Researcher: What surface does the binder cover on this bacterial methylated-DNA--protein-cysteine methyltransferase? These are the sequences.

Target: MGIAEDDGQIAHVFFEKDSPSVGDEDGEAPVLQEAFQQLNAYFQGRLKTFSLPLCLKGTVFQHKVWQATLQCPYGRTTTYKDLAVYINNPKASRAVGLALNKNPLPIFIPCHRVLGRYGDLTGYRGGLALKETLLQWERGKYS

Starting binder: MSAAERVRREARSGPPMDVGILLRLYYPMGRLSDEEFDRVLDELEERFRRDRVFRAYARFLRRIRQ

Modelled complex:
């Protein structure tokens, strides 16, 4: 399985059209079911770190941004500026934001944890409602 | 705006899985009843019927709620 390789395709494995399971099992691929189980555990408050084999396709810059974003732990946040500094491109904050908007695997790559300089929710590919809700969930699991 | 109305609004332009995740997240937060969750999920399944990953996720959600 090429999931861990640079040309591997975990995002494509989740969404590949050419799966042999076109008959009735394409939605039951073991990797996809594992992703759903981990999402469910996350929504139950039982899981804070995903352990899925991810292989991301994108430009070199996008890949650097997504890899750096994976380092932001549950319940913490970072900024577009800090990510730009982390990837040794300190002037690229706007480009970092664009790369995060192209994130193919939200939640698994936790771009909802990346905020503007003043804590503002500047953008999110799934809309600000989802980003705000995910942050609320991670901050206060009871109330 | 209710949580159900918010999910329906996001469904107009949002990626199917992101909308499904929002629906799922509102439930343990206490913002949807069982009936509202199931009704909205039915609506999303029809709207996103051509998205294979969303259909698989909807089947998963129904299994864990049963």
């Amino acid at each position: 399985m090429g999931i861990a390789e640079d040309d591997g395709q975990i995002a494509h494995v989740f969404f590949e059209k050419d799966s042999p399971s076109v008959g009735d099992e394409d939605g039951e691929a073991p990797v996809l079911q594992e992703a759903f189980q981990q999402l469910n555990a996350y929504f139950q408050g039982r899981l804070k770190t995903f352990s899925l084999p991810l292989c991301l396709k994108g430009t070199v810059f996008q890949h650097k941004v997504w890899q750096a974003t994976l380092q932001c732990p549950y319940g913490r946040t970072t900024t577009y500026k800090d990510l730009a500094v982390y990837i040794n491109n300190p002037k690229a904050s706007r480009a970092v934001g664009l790369a995060l908007n192209k994130n193919p695997l939200p939640i698994f790559i936790p771009c909802h944890r990346v905020l503007g300089r003043y804590g503002d929710l500047t953008g999110y590919r799934g809309g600000l409602a989802l980003k705000e809700t995910l942050l609320q969930w991670e901050r206060g699991k009871y109330s | 705006m209710s949580a159900a109305e918010r999910v329906r609004r996001e469904a107009r332009s949002g990626p199917p899985m992101d909308v499904g995740i929002l629906l799922r997240l509102y439930y343990p937060m206490g913002r949807l009843s069982d009936e509202e969750f199931d009704r909205v999920l039915d609506e999303l399944e029809e709207r996103f019927r051509r998205d294979r990953v969303f259909r698989a996720y909807a089947r998963f959600l129904r299994r864990i709620r049963q």

Modeller: It covers a largely hydrophobic patch with polar edges. The binder's second helix lays I21, L22, L25 and M29 across the target's F43, L130, T133 and W137, while its fourth helix covers the target's F36 and reaches toward E28 and Q33. Every structure and outcome here is a computed prediction, untested by experiment. Each round edits the incumbent, the best binder so far, and is judged against it.

Researcher: Is A56->R, in the fourth helix, a predicted improvement or a regression?

Modeller: A large regression. The binder's alanine sits against the target's F36, and with arginine there is no reliable docked structure. A long, charged side chain probably cannot fit where a methyl group does.

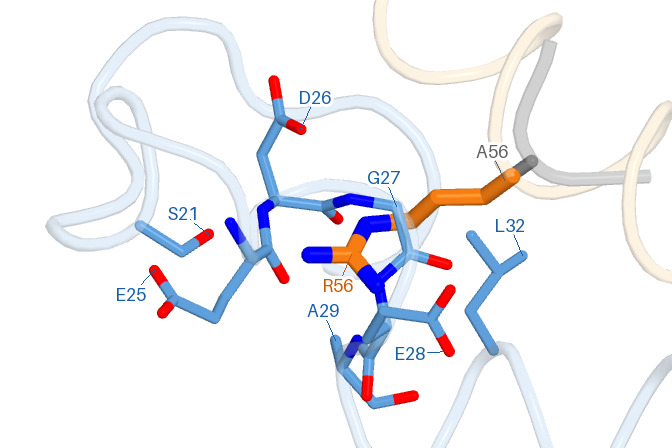
A56->R overlaid on the earlier pose near target D26, G27, E28 and L32, with the old side chain gray, the new one orange and target residues blue. Only one of the repeated predictions is pictured each time, with dashes for its possible hydrogen bonds; only those that persist from model to model count as bonds in the text.

Researcher: Would dropping Y26->I, in the second helix, mean missing a better binder?

Modeller: No, predicted binding declines sharply. The tyrosine rests on the target's T133, whereas the isoleucine variant finds no dependable placement. A shorter, branched side chain may be unable to cover the same surface.

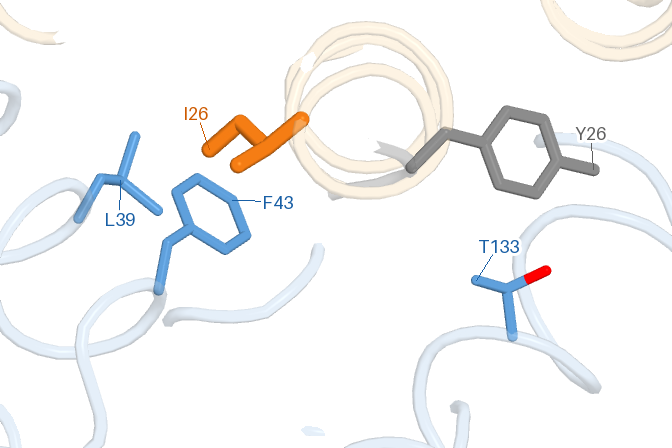
Y26->I overlaid on the earlier pose, with target L39, F43 and T133.

Researcher: Is predicted binding worse or better with M17->Y, in the same helix?

Modeller: Much worse. The methionine only grazes the target's F36, yet tyrosine leaves the docking uncertain. Losing so faint a contact hardly explains that, though a rigid ring might crowd a space that a flexible chain tolerates.

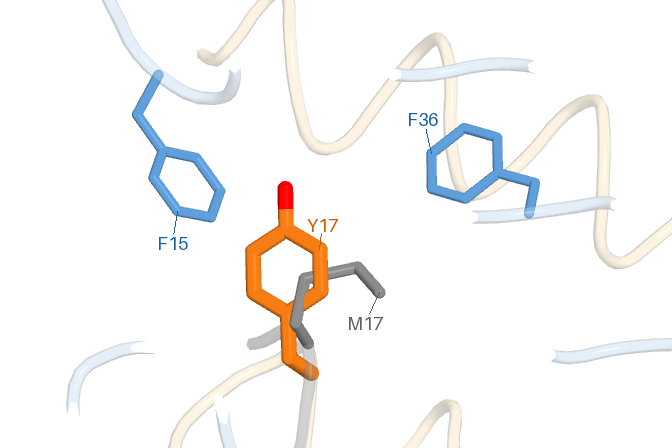
M17->Y overlaid on the earlier pose, with target F15 and F36.

Researcher: Does G14->Q, in the loop before that helix, strengthen the modelled hold on the target?

Modeller: Yes, it does, and the variant becomes the incumbent. Glycine has no consistent contact, while glutamine reaches the target's G126. Elsewhere, the binder's R59 gains a hydrogen bond to the backbone of the target's D26. A side chain here plausibly adds coverage of a target loop left exposed by its own glycines.

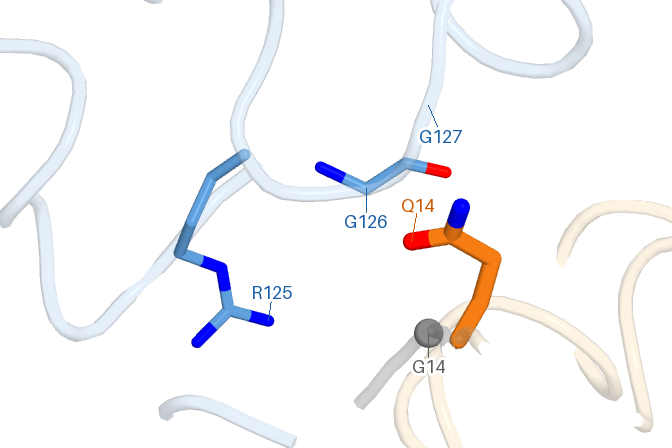
G14->Q beside target R125, G126 and G127.

Researcher: With F60->L in the fourth helix, is the expected binder stronger or weaker?

Modeller: Far weaker. Phenylalanine spans the target's F36, Q37 and N40, but leucine reaches only F36. The binder's R63 also loses its hydrogen bond to the target's Q33, although binder R52 gains one to the backbone of target G23. The breadth of the ring seems to matter, beyond simply being hydrophobic.

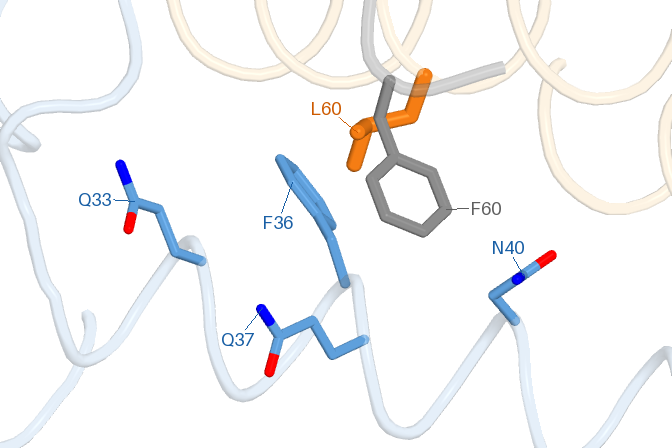
F60->L with target Q33, F36, Q37 and N40.

Researcher: Is R63->L, a turn further along, predicted to be the better binder?

Modeller: No, it is predicted to be much worse. In the incumbent, this arginine forms a salt bridge with the target's E28 and a hydrogen bond with Q33. Leucine can make neither, which probably explains why the variant has no convincing bound arrangement.

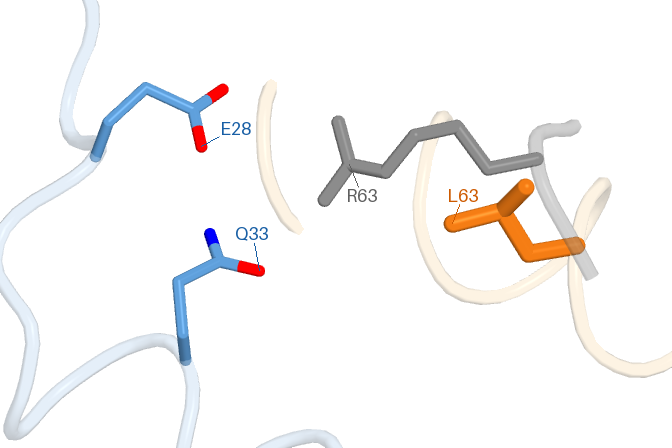
R63->L overlaid on the earlier pose, with target E28 and Q33.

Researcher: Does D18->N, in the second helix, improve predicted binding or set it back?

Modeller: Neither; it performs on par, so the incumbent stays. Aspartate pairs with the target's R125 and touches G126 and L130. Neutral asparagine gives up the salt bridge and lies against the target's F15 and L130. The charge appears dispensable, or the new contact compensates.

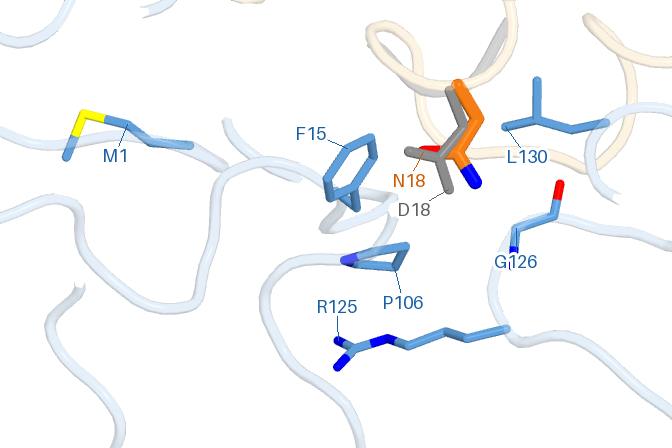
D18->N with target F15, R125, G126 and L130.

Researcher: If I set aside E10->R, in the first helix, do I miss a better binder?

Modeller: No, expected binding falls steeply. Glutamate lies against the target's A129, and arginine yields no trustworthy complex. The edit reverses the charge and lengthens the side chain, but that modest contact does not reveal which matters.

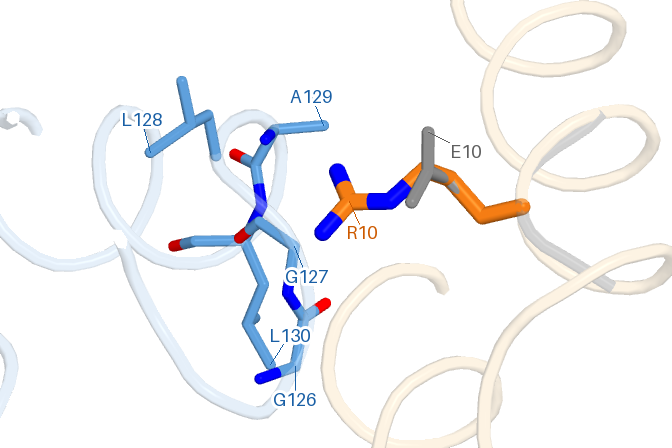
E10->R overlaid on the earlier pose, with target G127, L128, A129 and L130.

Researcher: Is modelled binding worse or better with A56->H?

Modeller: Worse. Alanine nestles against the target's G27 and F36, while histidine touches D26, L32 and F36. The binder's M17 gains contact with target F14, and its R31 a hydrogen bond to target Q136, but its R59 loses the salt bridge to target E28. Taken with the arginine result, this suggests that bulk here disturbs a close fit.

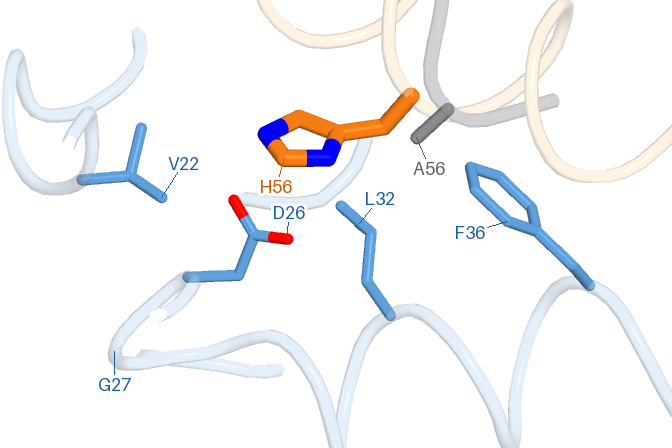
A56->H with target D26, G27, L32 and F36.

Researcher: Does R59->Y, in the fourth helix, strengthen the predicted grip?

Modeller: No, it weakens greatly. The arginine lies along the target's D26, hydrogen bonds to its backbone and forms a salt bridge with E28. With tyrosine, no pose can be trusted. This acidic stretch of the target presumably favors a positive partner.

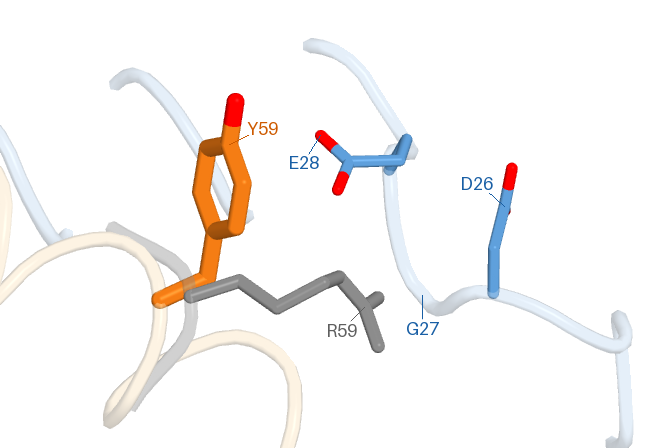
R59->Y overlaid on the earlier pose, with target D26, G27 and E28.

Researcher: Which describes R24->K, in the second helix: a stronger predicted binder or a weaker one?

Modeller: A weaker one. Both side chains hydrogen bond to the target's N40 and lean on F43, so the contacts do not explain the loss. Arginine's flat guanidinium group may fit that surface better than lysine's small amine.

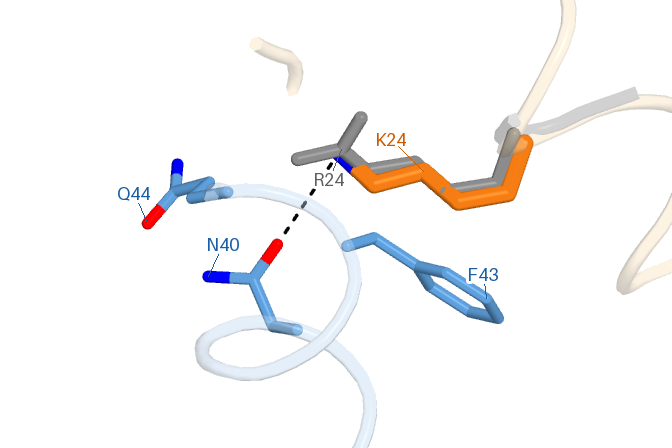
R24->K with target N40, F43 and Q44.

Researcher: Are M17->R and R24->N together predicted to give the better binder?

Modeller: No, a far worse one, with no credible docking. The binder's M17, lightly touching the target's F36, becomes charged, and its R24, which meets the target's N40 and F43, becomes much shorter. Either could be responsible, and the pair cannot be disentangled.

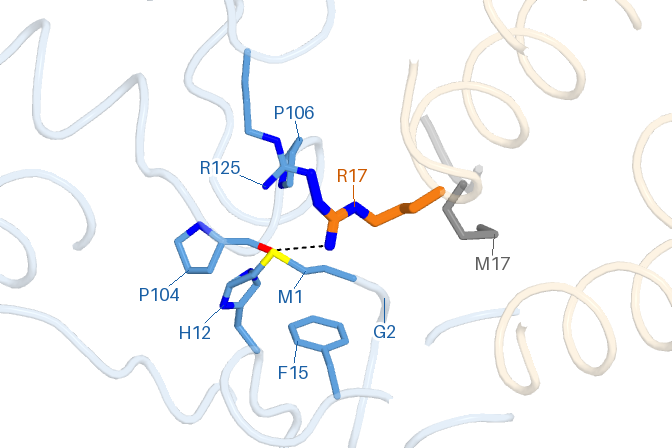
M17->R, from the variant also carrying R24->N, with target F15, P104, P106 and R125.

Researcher: Is D51->N, in the loop before the fourth helix, a predicted improvement or a regression?

Modeller: An improvement, and it joins G14->Q in the incumbent. Aspartate has no lasting contact, whereas asparagine hydrogen bonds to the backbone of the target's E16 and K17. An amide can donate hydrogen bonds and removes a negative charge near acidic target residues, either of which could help. The binder's P16 also meets target K17, and its M17 meets target F14 and F15, although its R59 loses the backbone bond to target D26.

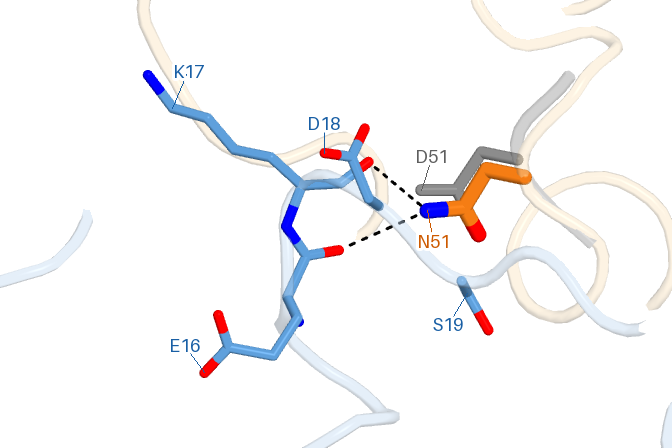
D51->N with target E16, K17, D18 and S19.

Researcher: Would passing over E10->P with F60->Y mean missing a better binder?

Modeller: No, predicted binding drops heavily. The original residues touch the target's A129 and its F36, Q37 and N40 respectively, and the variant has no reliable placement. Proline could disrupt the binder's first helix, or the added hydroxyl could crowd the site of its F60. Neither edit can be blamed alone.

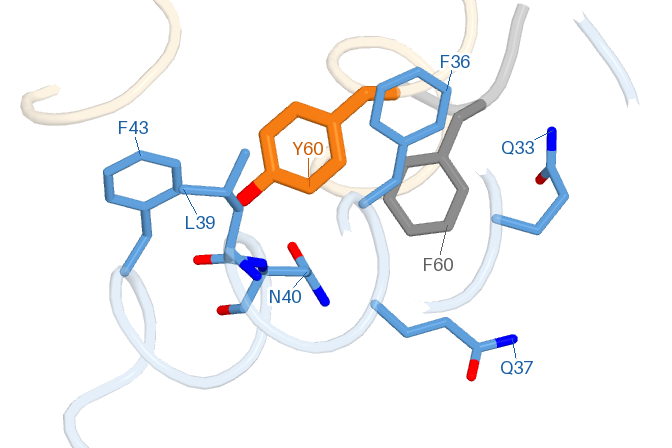
F60->Y, from the variant also carrying E10->P, overlaid on the earlier pose with target F36, Q37 and N40.

Researcher: Is expected binding worse or better with D18->Y?

Modeller: Neither; it is about the same, and the aspartate stays. In this incumbent it touches the target's G126 and L130. Tyrosine keeps those and adds F15, P106 and R125, but the binder's Q14 loses contact with target G126. As with asparagine, the position looks tolerant, and broader contact brings no evident gain.

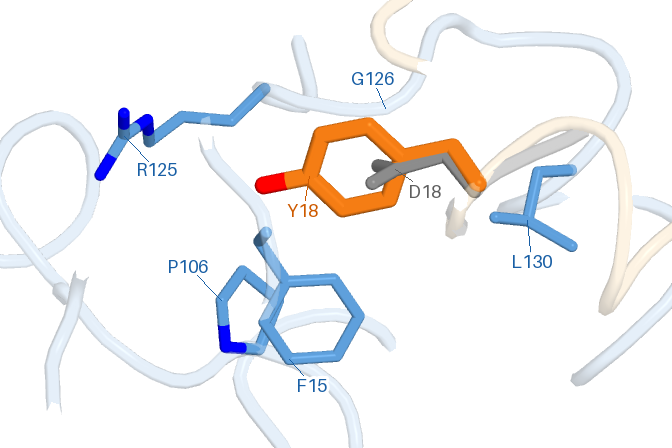
D18->Y with target F15, P106, R125, G126 and L130.

Researcher: Does R24->Y strengthen the computed hold?

Modeller: No, it gets weaker. Tyrosine keeps the hydrogen bond to the target's N40 and the contact with F43, so again the contacts give no explanation. Lysine retains the charge and tyrosine offers a flat group, so perhaps the site prefers arginine's combination of both.

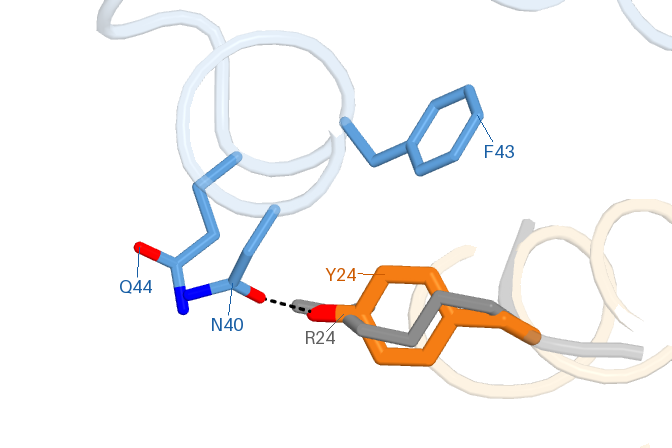
R24->Y with target N40, F43 and Q44.

Researcher: Do L23->F and R52->K, in the second and fourth helices, make a stronger or a weaker predicted binder?

Modeller: A stronger one, and both enter the incumbent. Neither leucine nor phenylalanine at binder position 23 contacts the target consistently. At 52, arginine touches the target's S21 and forms a salt bridge with D24. Lysine instead lies against the target's S19, makes a backbone hydrogen bond there and pairs with D26. That rearrangement may help, but so might an effect of phenylalanine on the binder's own fold, and the credit cannot be divided.

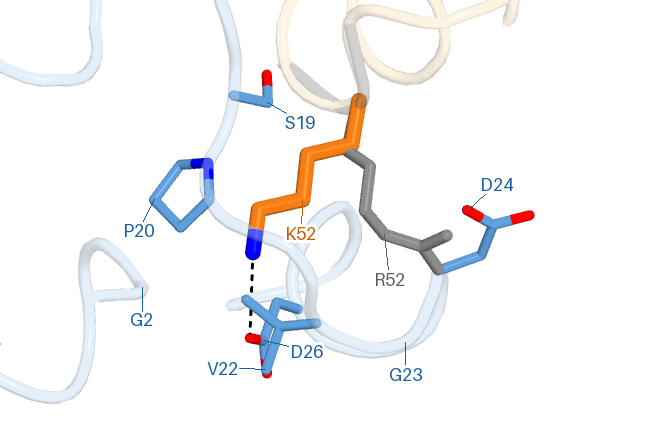
R52->K, from the variant also carrying L23->F, with target S19, D24 and D26.

Researcher: Is Q14->M with P28->K, in the second helix, predicted to be better?

Modeller: No, predicted worse. Methionine touches the target's G126 as glutamine does, and lysine keeps proline's contact with the target's W137 while adding F43. However, the binder's D18 loses contact with target G126, and its K52 no longer rests against target S19. A charge beside those aromatic rings may be costly, but neither edit is isolated.

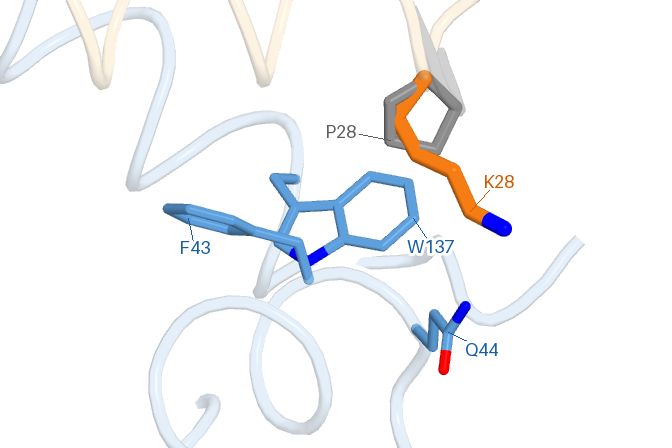
P28->K, from the variant also carrying Q14->M, with target F43, Q44 and W137.

Researcher: Is Y57->Q, in the fourth helix, an improvement or a regression in the predictions?

Modeller: A large regression. Tyrosine lies against the target's F36, and glutamine leaves the complex without a well-defined arrangement. A flexible polar chain is probably a poor substitute for a ring on this aromatic surface.

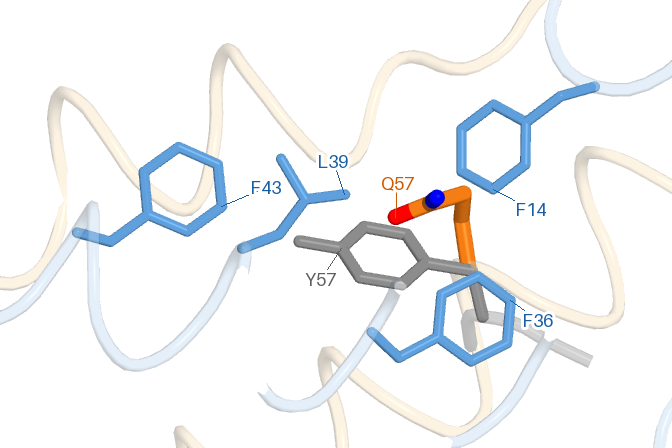
Y57->Q overlaid on the earlier pose, with target F14, F36, L39 and F43.

Researcher: Which design comes out best overall?

Modeller: The one carrying G14->Q, L23->F, D51->N and R52->K. It is predicted to bind far better than the start, with a confidently modelled interface.

Final binder: MSAAERVRREARSQPPMDVGILFRLYYPMGRLSDEEFDRVLDELEERFRRNKVFRAYARFLRRIRQ

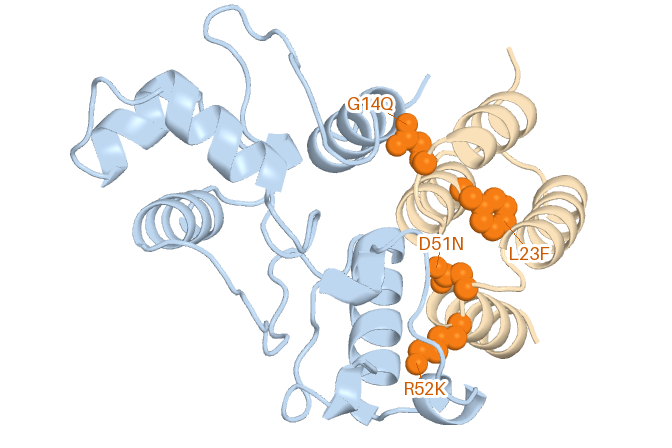
The whole final complex, with the target pale blue, the binder pale orange and side chains that differ from the start as orange spheres.

Researcher: So what does this target want from a binder?

Modeller: The predictions favor keeping the hydrophobic center and adding polar contacts from the loops around it. The binder's I21, L22, L25 and M29 cover the patch around the target's F43, L130, T133 and W137, though no round tests them. The binder does best with rings at Y26, Y57 and F60, a small residue at A56, arginine at R24, and positive side chains at R59 and R63 facing the target's E28.

At the edges, the predictions favor the binder's Q14 against the target's G126, and its N51 against the backbone of the target's E16 and K17. The binder's F23 and K52 are supported only as a pair, and its position 18 tolerates asparagine or tyrosine without benefit. The changes to avoid are bulk at binder position 56, tyrosine at 17, arginine at 10, smaller non-aromatic replacements for the interface rings, and uncharged side chains in place of the arginines that face the target's acidic edge.